Sequence changes in a minibinder designed against a YbaB/EbfC family protein

The target was a YbaB/EbfC family nucleoid-associated protein from Saccharopolyspora. Its site comprised the face of a helix, a neighbouring strand and the adjoining turns. The structures described here were computed, and the effect of each change was judged from the predicted interface rather than measured.

Target sequence: MSSMDEIELVLEEIEQKLTVAKERGQSLVSERITEALDGDLGAIVVNGYGQLVDITLERANLRYTNESALGQQIVQTLQRAEERATAVQQQAQNSWR

Starting sequence of the 90-residue binder: MKKKEKKKVSYEEVMESVKLAMSNEEGALEIQIKRAEEAVKEGLSQKAKAGLLILKFIGPEKGVSKETIEKLEKLVKKLQEKEIKELAKQ

This is the structural model for those sequences.
Amino acid sequence: MSSMDEIELVLEEIEQKLTVAKERGQSLVSERITEALDGDLGAIVVNGYGQLVDITLERANLRYTNESALGQQIVQTLQRAEERATAVQQQAQNSWR
Amino acid sequence: MKKKEKKKVSYEEVMESVKLAMSNEEGALEIQIKRAEEAVKEGLSQKAKAGLLILKFIGPEKGVSKETIEKLEKLVKKLQEKEIKELAKQ
Repeated sequence: MSSMDEIELVLEEIEQKLTVAKERGQSLVSERITEALDGDLGAIVVNGYGQLVDITLERANLRYTNESALGQQIVQTLQRAEERATAVQQQAQNSWR
Repeated sequence: MKKKEKKKVSYEEVMESVKLAMSNEEGALEIQIKRAEEAVKEGLSQKAKAGLLILKFIGPEKGVSKETIEKLEKLVKKLQEKEIKELAKQ
């Protein structure tokens, strides 16, 4: 009967590790990182994985931009948001050691 | 059947989506809409999301219907929910 008890303890440890991993993933998905576009053009939101959640643009200010400038602003803003998401991911990973 | 989704939108796709949305050429908006629909069919949620969000804010001034935007929003939302569930399992 002790081998069944040993298997049960290993399974409980595995379940606990899976629960913690699931909670970490849910926290990253729920995280919201907002970066503003320069020139009051809008904002971009990503989650903790760097996944795109939202882009908002200020319609009144779009008439003072062109496709190249707007595209570059969105890309640069995404890059800043992704850097913050990477930091969030690193923090979450380090807290689980 | 679903494959792992790309975690990040490519910057090239952002530039292309903005270019199509701001183009005055006939058919450019239809191309952007089709690209977003194809991205949904291929399970590429980040490409579809980027295209949708850019189209949502630029397209109405160029005649994109509310019905078209709402259809895409529903499709992208469903795809993203699946992808988010997969990411949370990692």

Initially, binder helix 1 lay along the target helix from E67 to E82, helix 3 followed target residues Q51 to R59, and helix 4 reached target V29, Y49 and Q51. Each mutant was made from, and compared with, the best design at that point, termed the parent sequence.

The I54V mutant scored far below the parent sequence. Both side chains, in helix 3, only grazed target I55. Binder F57 lost contact with target T56 while binder E61 gained a salt bridge to target R59, and the contacts did not account for so large a penalty.

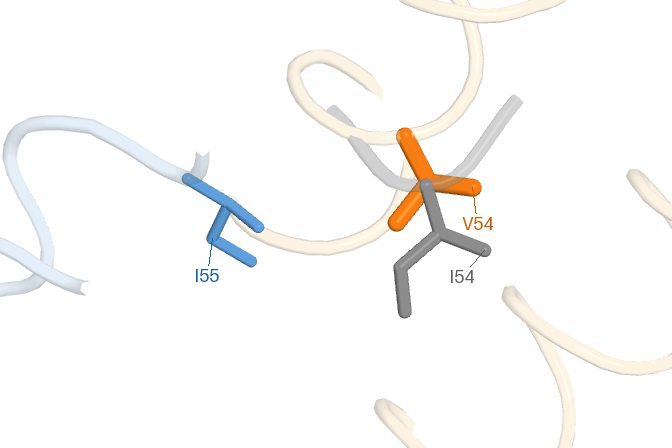
Binder change I54V beside target I55, with the old side chain in gray, the new one in orange and the target in blue. Dashes in these pictures mark polar contacts in a single prediction; the description keeps to bonds found in a majority of the models.

Together, M15W and L53F were predicted to diminish binding. In helix 1, tryptophan exchanged target V75 for S68, and in helix 3, phenylalanine added target V53. Binder Q80 and L87 lost hydrogen bonds to target L52 and Y49, suggesting that one or both rings disturbed the seating of helix 4.

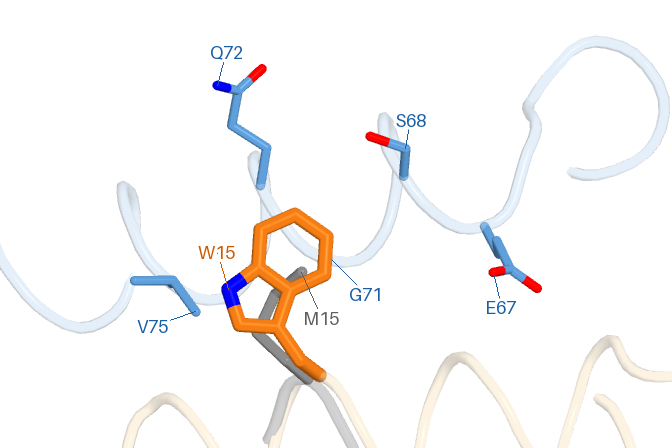
Binder change M15W with target E67, S68, G71, Q72 and V75.

A mutant carrying V18M and M22E scored about level with the parent sequence. The binder shifted: residue 18 moved from target E67, L70 and G71 to I74, and residue 22 lost its hold on the target. New hydrogen bonds from binder Q46 and Q80 may have offset the packing lost along helix 1.

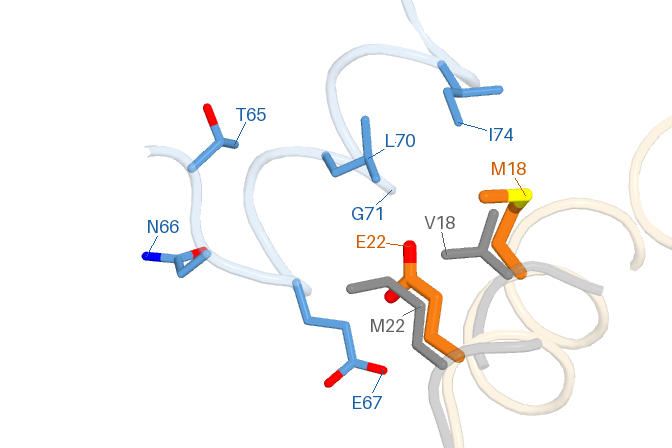
Binder changes V18M and M22E with target N66, E67, L70, G71 and I74.

Combining V40I with A50I left predicted binding essentially unchanged. Residue 40, in helix 2, made no lasting target contact in either form. Residue 50, in helix 3, went from brushing target L52 to resting against L52 and I55, but binder Y11 lost its hydrogen bond to target E82, possibly cancelling the gain.

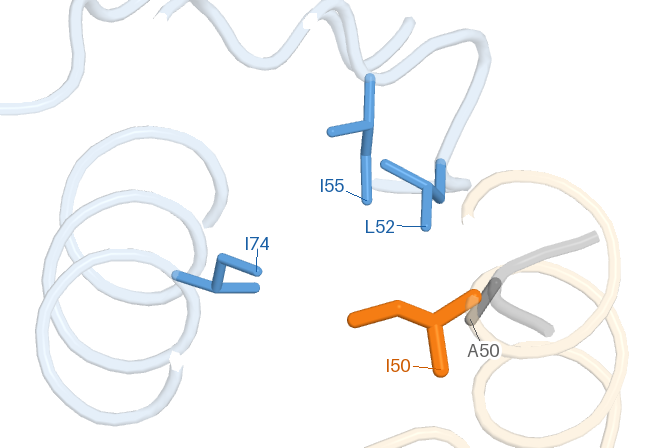
Binder change A50I with target L52, I55 and I74.

Y11K with K56T was predicted to diminish binding sharply. In the parent sequence, Y11 of helix 1 lay against target V75 and Q79 and hydrogen-bonded to E82, whereas K56 of helix 3 scarcely reached target R59. The mutant could not be placed reliably on the target, leaving the cause unresolved.

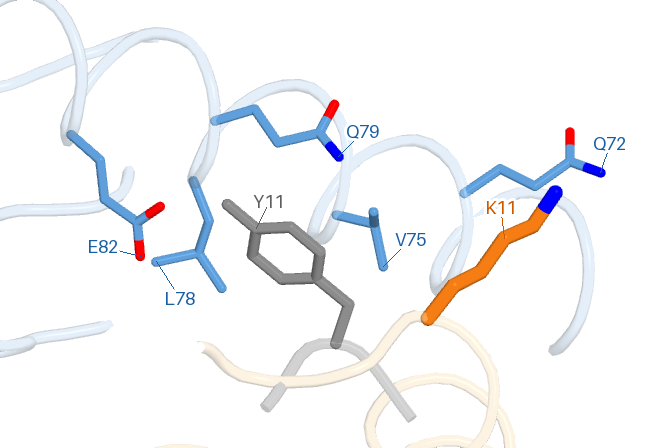
Binder change Y11K with target Q72, V75, L78, Q79 and E82.

Y11K with V9I scored above the parent sequence, and both changes were carried forward. Lysine kept only the contact with target V75, and loop residue 9 loosened against target L78. The benefit may have arisen elsewhere, as binder Q46 gained a hydrogen bond to the target G50 backbone, F57 reached target L62, and E61 paired with target R59. The result cast suspicion on K56T in the preceding mutant, without isolating it.

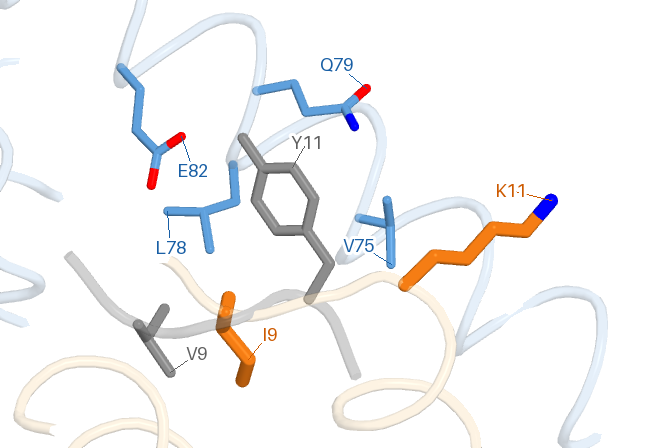
Binder changes Y11K and V9I with target V75, L78, Q79 and E82.

The single change K49L, in helix 3, was predicted to diminish binding. Leucine covered target L52 and V53, as lysine had, so its greater hydrophobicity brought it no new partners. The loss of hydrogen bonds from binder Q46 and Q80 to target G50 and Q51 may have contributed to the decline.

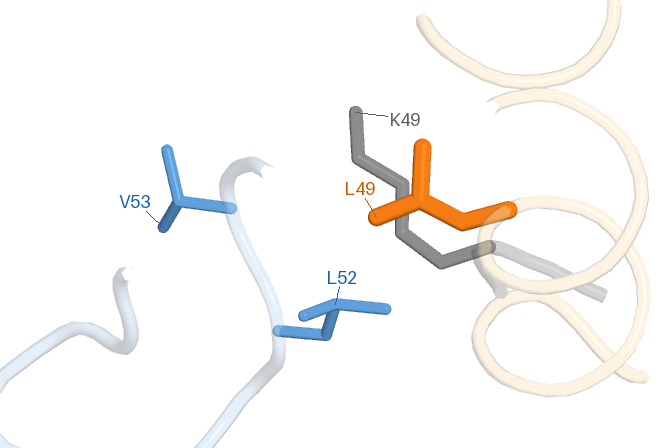
Binder change K49L with target L52 and V53.

The mutant bearing V14L and Q46V scored far below the parent sequence and had no dependable modelled position on the target. Binder V14 had sat against target I74 and V75, and binder Q46 had hydrogen-bonded to the backbone of target G50 and L52. A valine side chain cannot form those bonds, and leucine may have crowded the target helix, so either change could have been responsible.

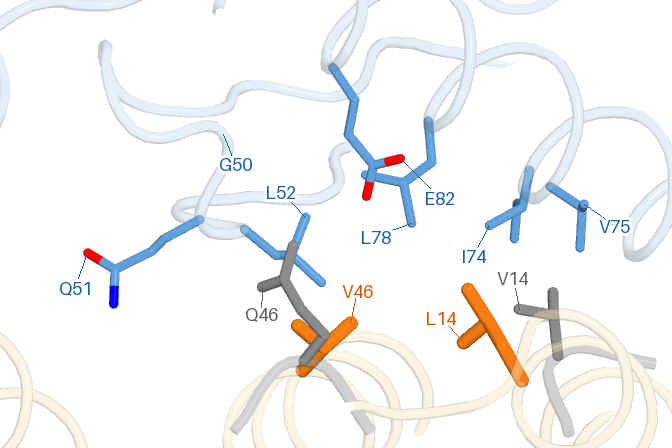
Binder changes V14L and Q46V with target G50, Q51, L52, I74 and V75.

K11Y and F57S together were predicted to boost binding, and this mutant became the parent sequence. The restored tyrosine spread over target V75, L78 and Q79 and recovered its hydrogen bond to E82. In helix 3, serine gave up the ring's packing against target R59 and L62, stayed against L57 and hydrogen-bonded to the I55 backbone. A small hydroxyl side chain plausibly suited the strand edge, although the two contributions were not separated.

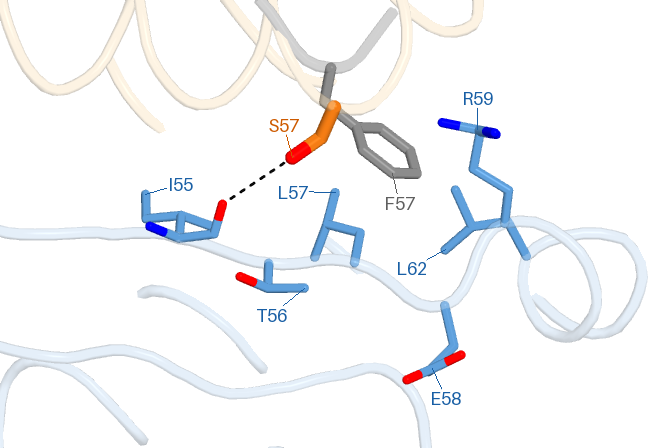
Binder change F57S with target I55, T56, L57, R59 and L62.

With M15L and E83P, the binder scored far below the parent sequence. Leucine retained target G71 and V75 but lost Q72, and residue 83 lost its slight contact with target Q51. These differences seemed too small to explain the drop. Proline lacks a backbone amide hydrogen and may have disrupted helix 4, though it was not tested alone.

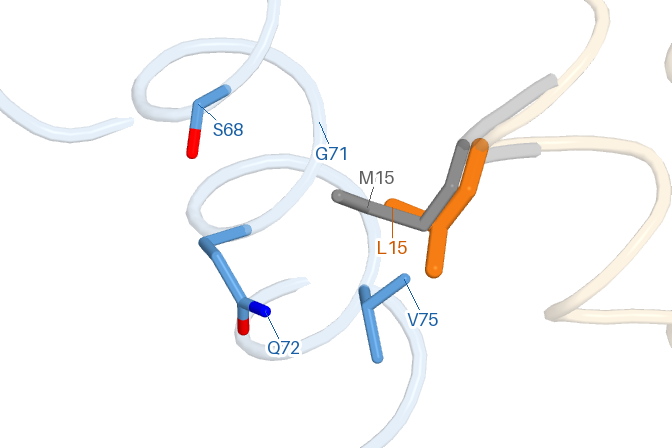
Binder change M15L with target S68, G71, Q72 and V75.

On its own, V14M was predicted to diminish binding. Methionine met the same target residues as valine, I74 and V75, but binder I9 came away from target L52, L78 and E82. The longer side chain may have displaced the start of helix 1.

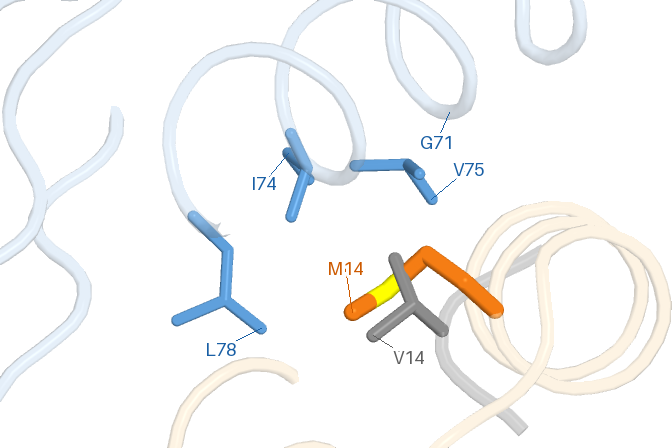
Binder change V14M with target G71, I74, V75 and L78.

The K6I mutant scored above the parent sequence and replaced it. Lysine, in the loop preceding helix 1, had made no persistent contact, whereas isoleucine settled against target Y49 and Q51. A branched hydrocarbon probably suited the tyrosine ring better than a flexible, charged chain did. Nearby, binder K8 gained contact with target E82 as binder I9 lost much of its packing.

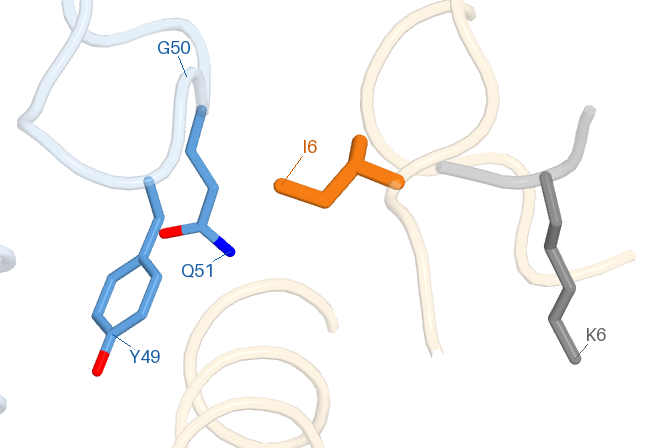
Binder change K6I with target Y49, G50 and Q51, the old binder being superimposed on the new pose.

L75M made no appreciable difference to predicted binding. This helix 4 position had no sustained contact with the target as either leucine or methionine, and the parent sequence was retained.

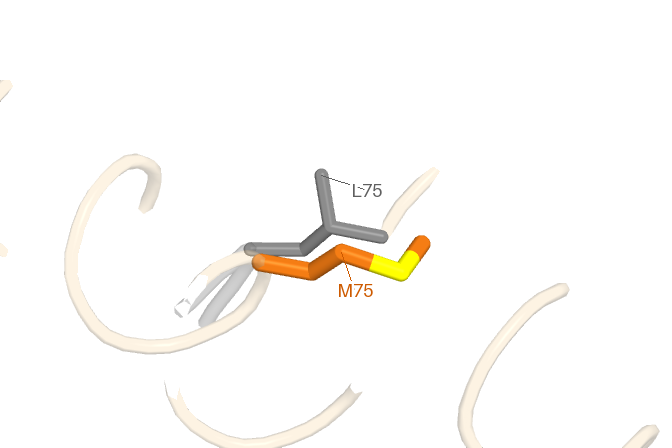
Binder change L75M, with no target residue near enough to be drawn.

The pair G59D and E83I was predicted to diminish binding greatly, and no reliable complex was obtained. Binder G59, just after helix 3, had made a backbone hydrogen bond to target R59, and binder E83 had hydrogen-bonded to target Q51. Aspartate may have strained a turn suited to glycine, while isoleucine could not supply the glutamate's bond.

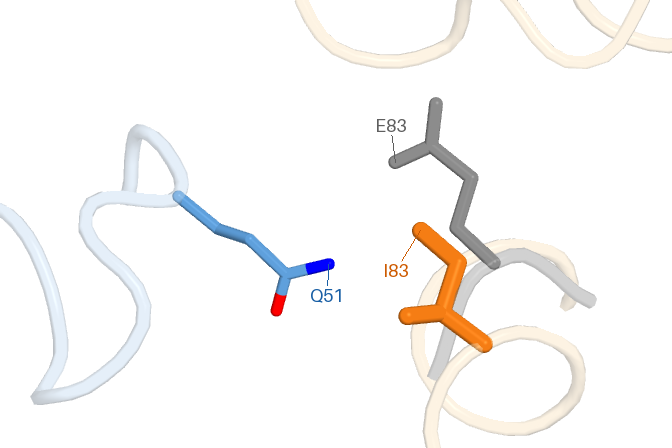
Binder change E83I with target Q51.

The mutant with I9V and I58F scored on a par with the parent sequence. Residue 9 remained at the fringe of target L78. At the end of helix 3, phenylalanine preserved the packing against target L57 and L62, which apparently sufficed despite the loss of a backbone hydrogen bond to target R59.

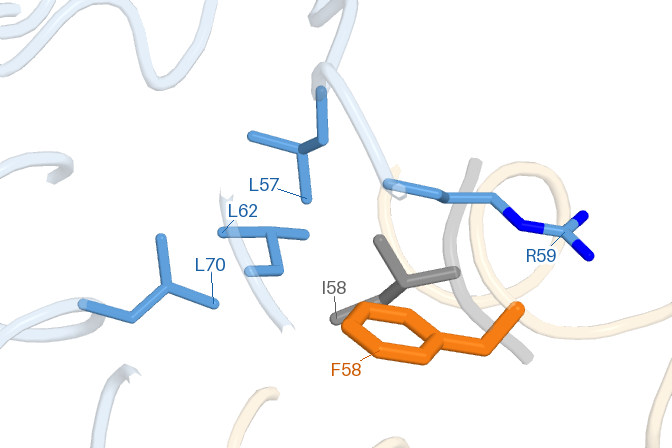
Binder change I58F with target L57, R59, L62 and L70.

A50I combined with L53K scored below the parent sequence. Isoleucine pressed closer to target L52 and I55, and lysine stayed against target D54 and I55 while adding a salt bridge to D54. However, binder I54 left target I74, and binder S57 and I58 lost hydrogen bonds to target L57 and R59. Because A50I had been tolerated in an earlier pair, the lysine was the likelier, though unproven, cause.

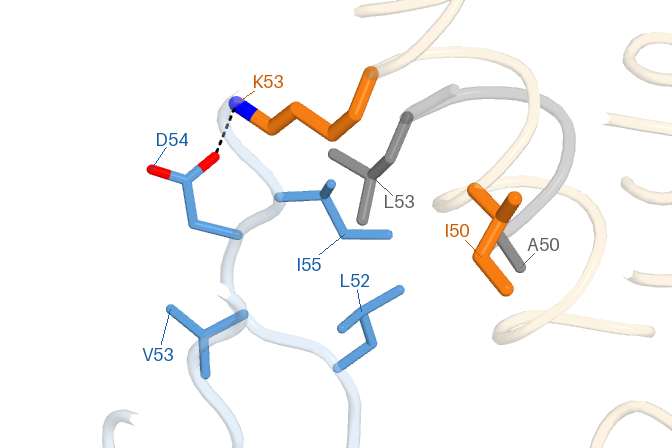
Binder changes L53K and A50I with target L52, V53, D54 and I55.

V14Y and I58A together were predicted to diminish binding severely. Tyrosine added target L78 to the I74 and V75 contacts, whereas alanine abandoned target L57 and L62 and only skimmed R59. Excess bulk at position 14, missing nonpolar surface at position 58, or both could have caused the fall.

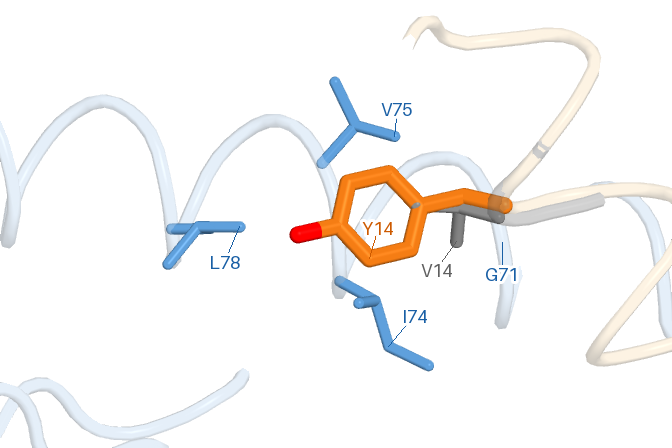
Binder change V14Y with target G71, I74, V75 and L78.

I58F alone scored much like the parent sequence and was not kept. The ring covered target L57 and L62, and packing against R59 replaced the backbone hydrogen bond. Comparison with the earlier I9V and I58F mutant implied that valine and isoleucine were roughly interchangeable at position 9 in this background.

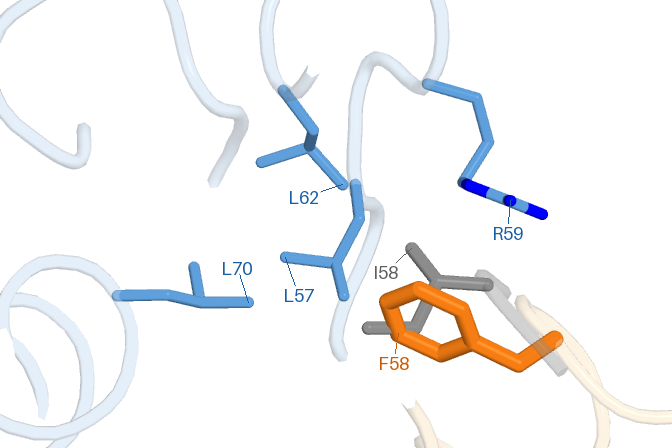
Binder change I58F with target L57, R59, L62 and L70.

The best design overall was the K6I mutant, which also carried V9I and F57S and had tyrosine restored at position 11. It scored far above the starting sequence, and its interface was predicted with confidence.

Final sequence: MKKKEIKKISYEEVMESVKLAMSNEEGALEIQIKRAEEAVKEGLSQKAKAGLLILKSIGPEKGVSKETIEKLEKLVKKLQEKEIKELAKQ

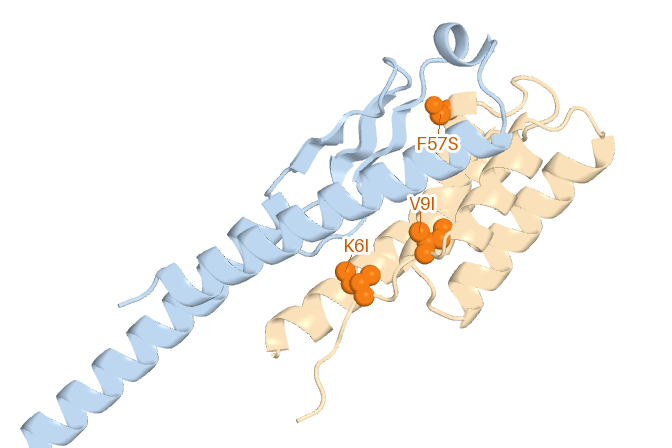
The final complex, with the target in pale blue, the binder in pale orange and the side chains that differ from the start as orange spheres.

Overall, the predictions favored a binder that combined fitted nonpolar packing with hydrogen bonds along the target backbone. Against the target helix, this meant a compact V14 on target I74 and V75, flanked by binder Y11, M15 and V18, although lysine at 11 and methionine at 18 were tolerated in particular combinations. Along the strand, the favored arrangement had polar Q46 and S57 bonding to the backbone, with binder K49 and L53 lying across target L52 to I55. Hydrophobic side chains covered both ends: isoleucine at position 6 on target Y49 and Q51, and isoleucine or phenylalanine at position 58 on target L57 and L62. Binder Q80, E83, I84 and L87 completed the patch around target Y49 and Q51.

The predictions disfavored shortening binder I54 to valine, replacing K49 with leucine and enlarging V14. On the less certain evidence of paired changes, they also argued against replacing binder M15, Q46, L53, K56, G59 or E83, or trimming I58 to alanine. An added contact, even a salt bridge, often brought no predicted benefit when existing hydrogen bonds were lost with it.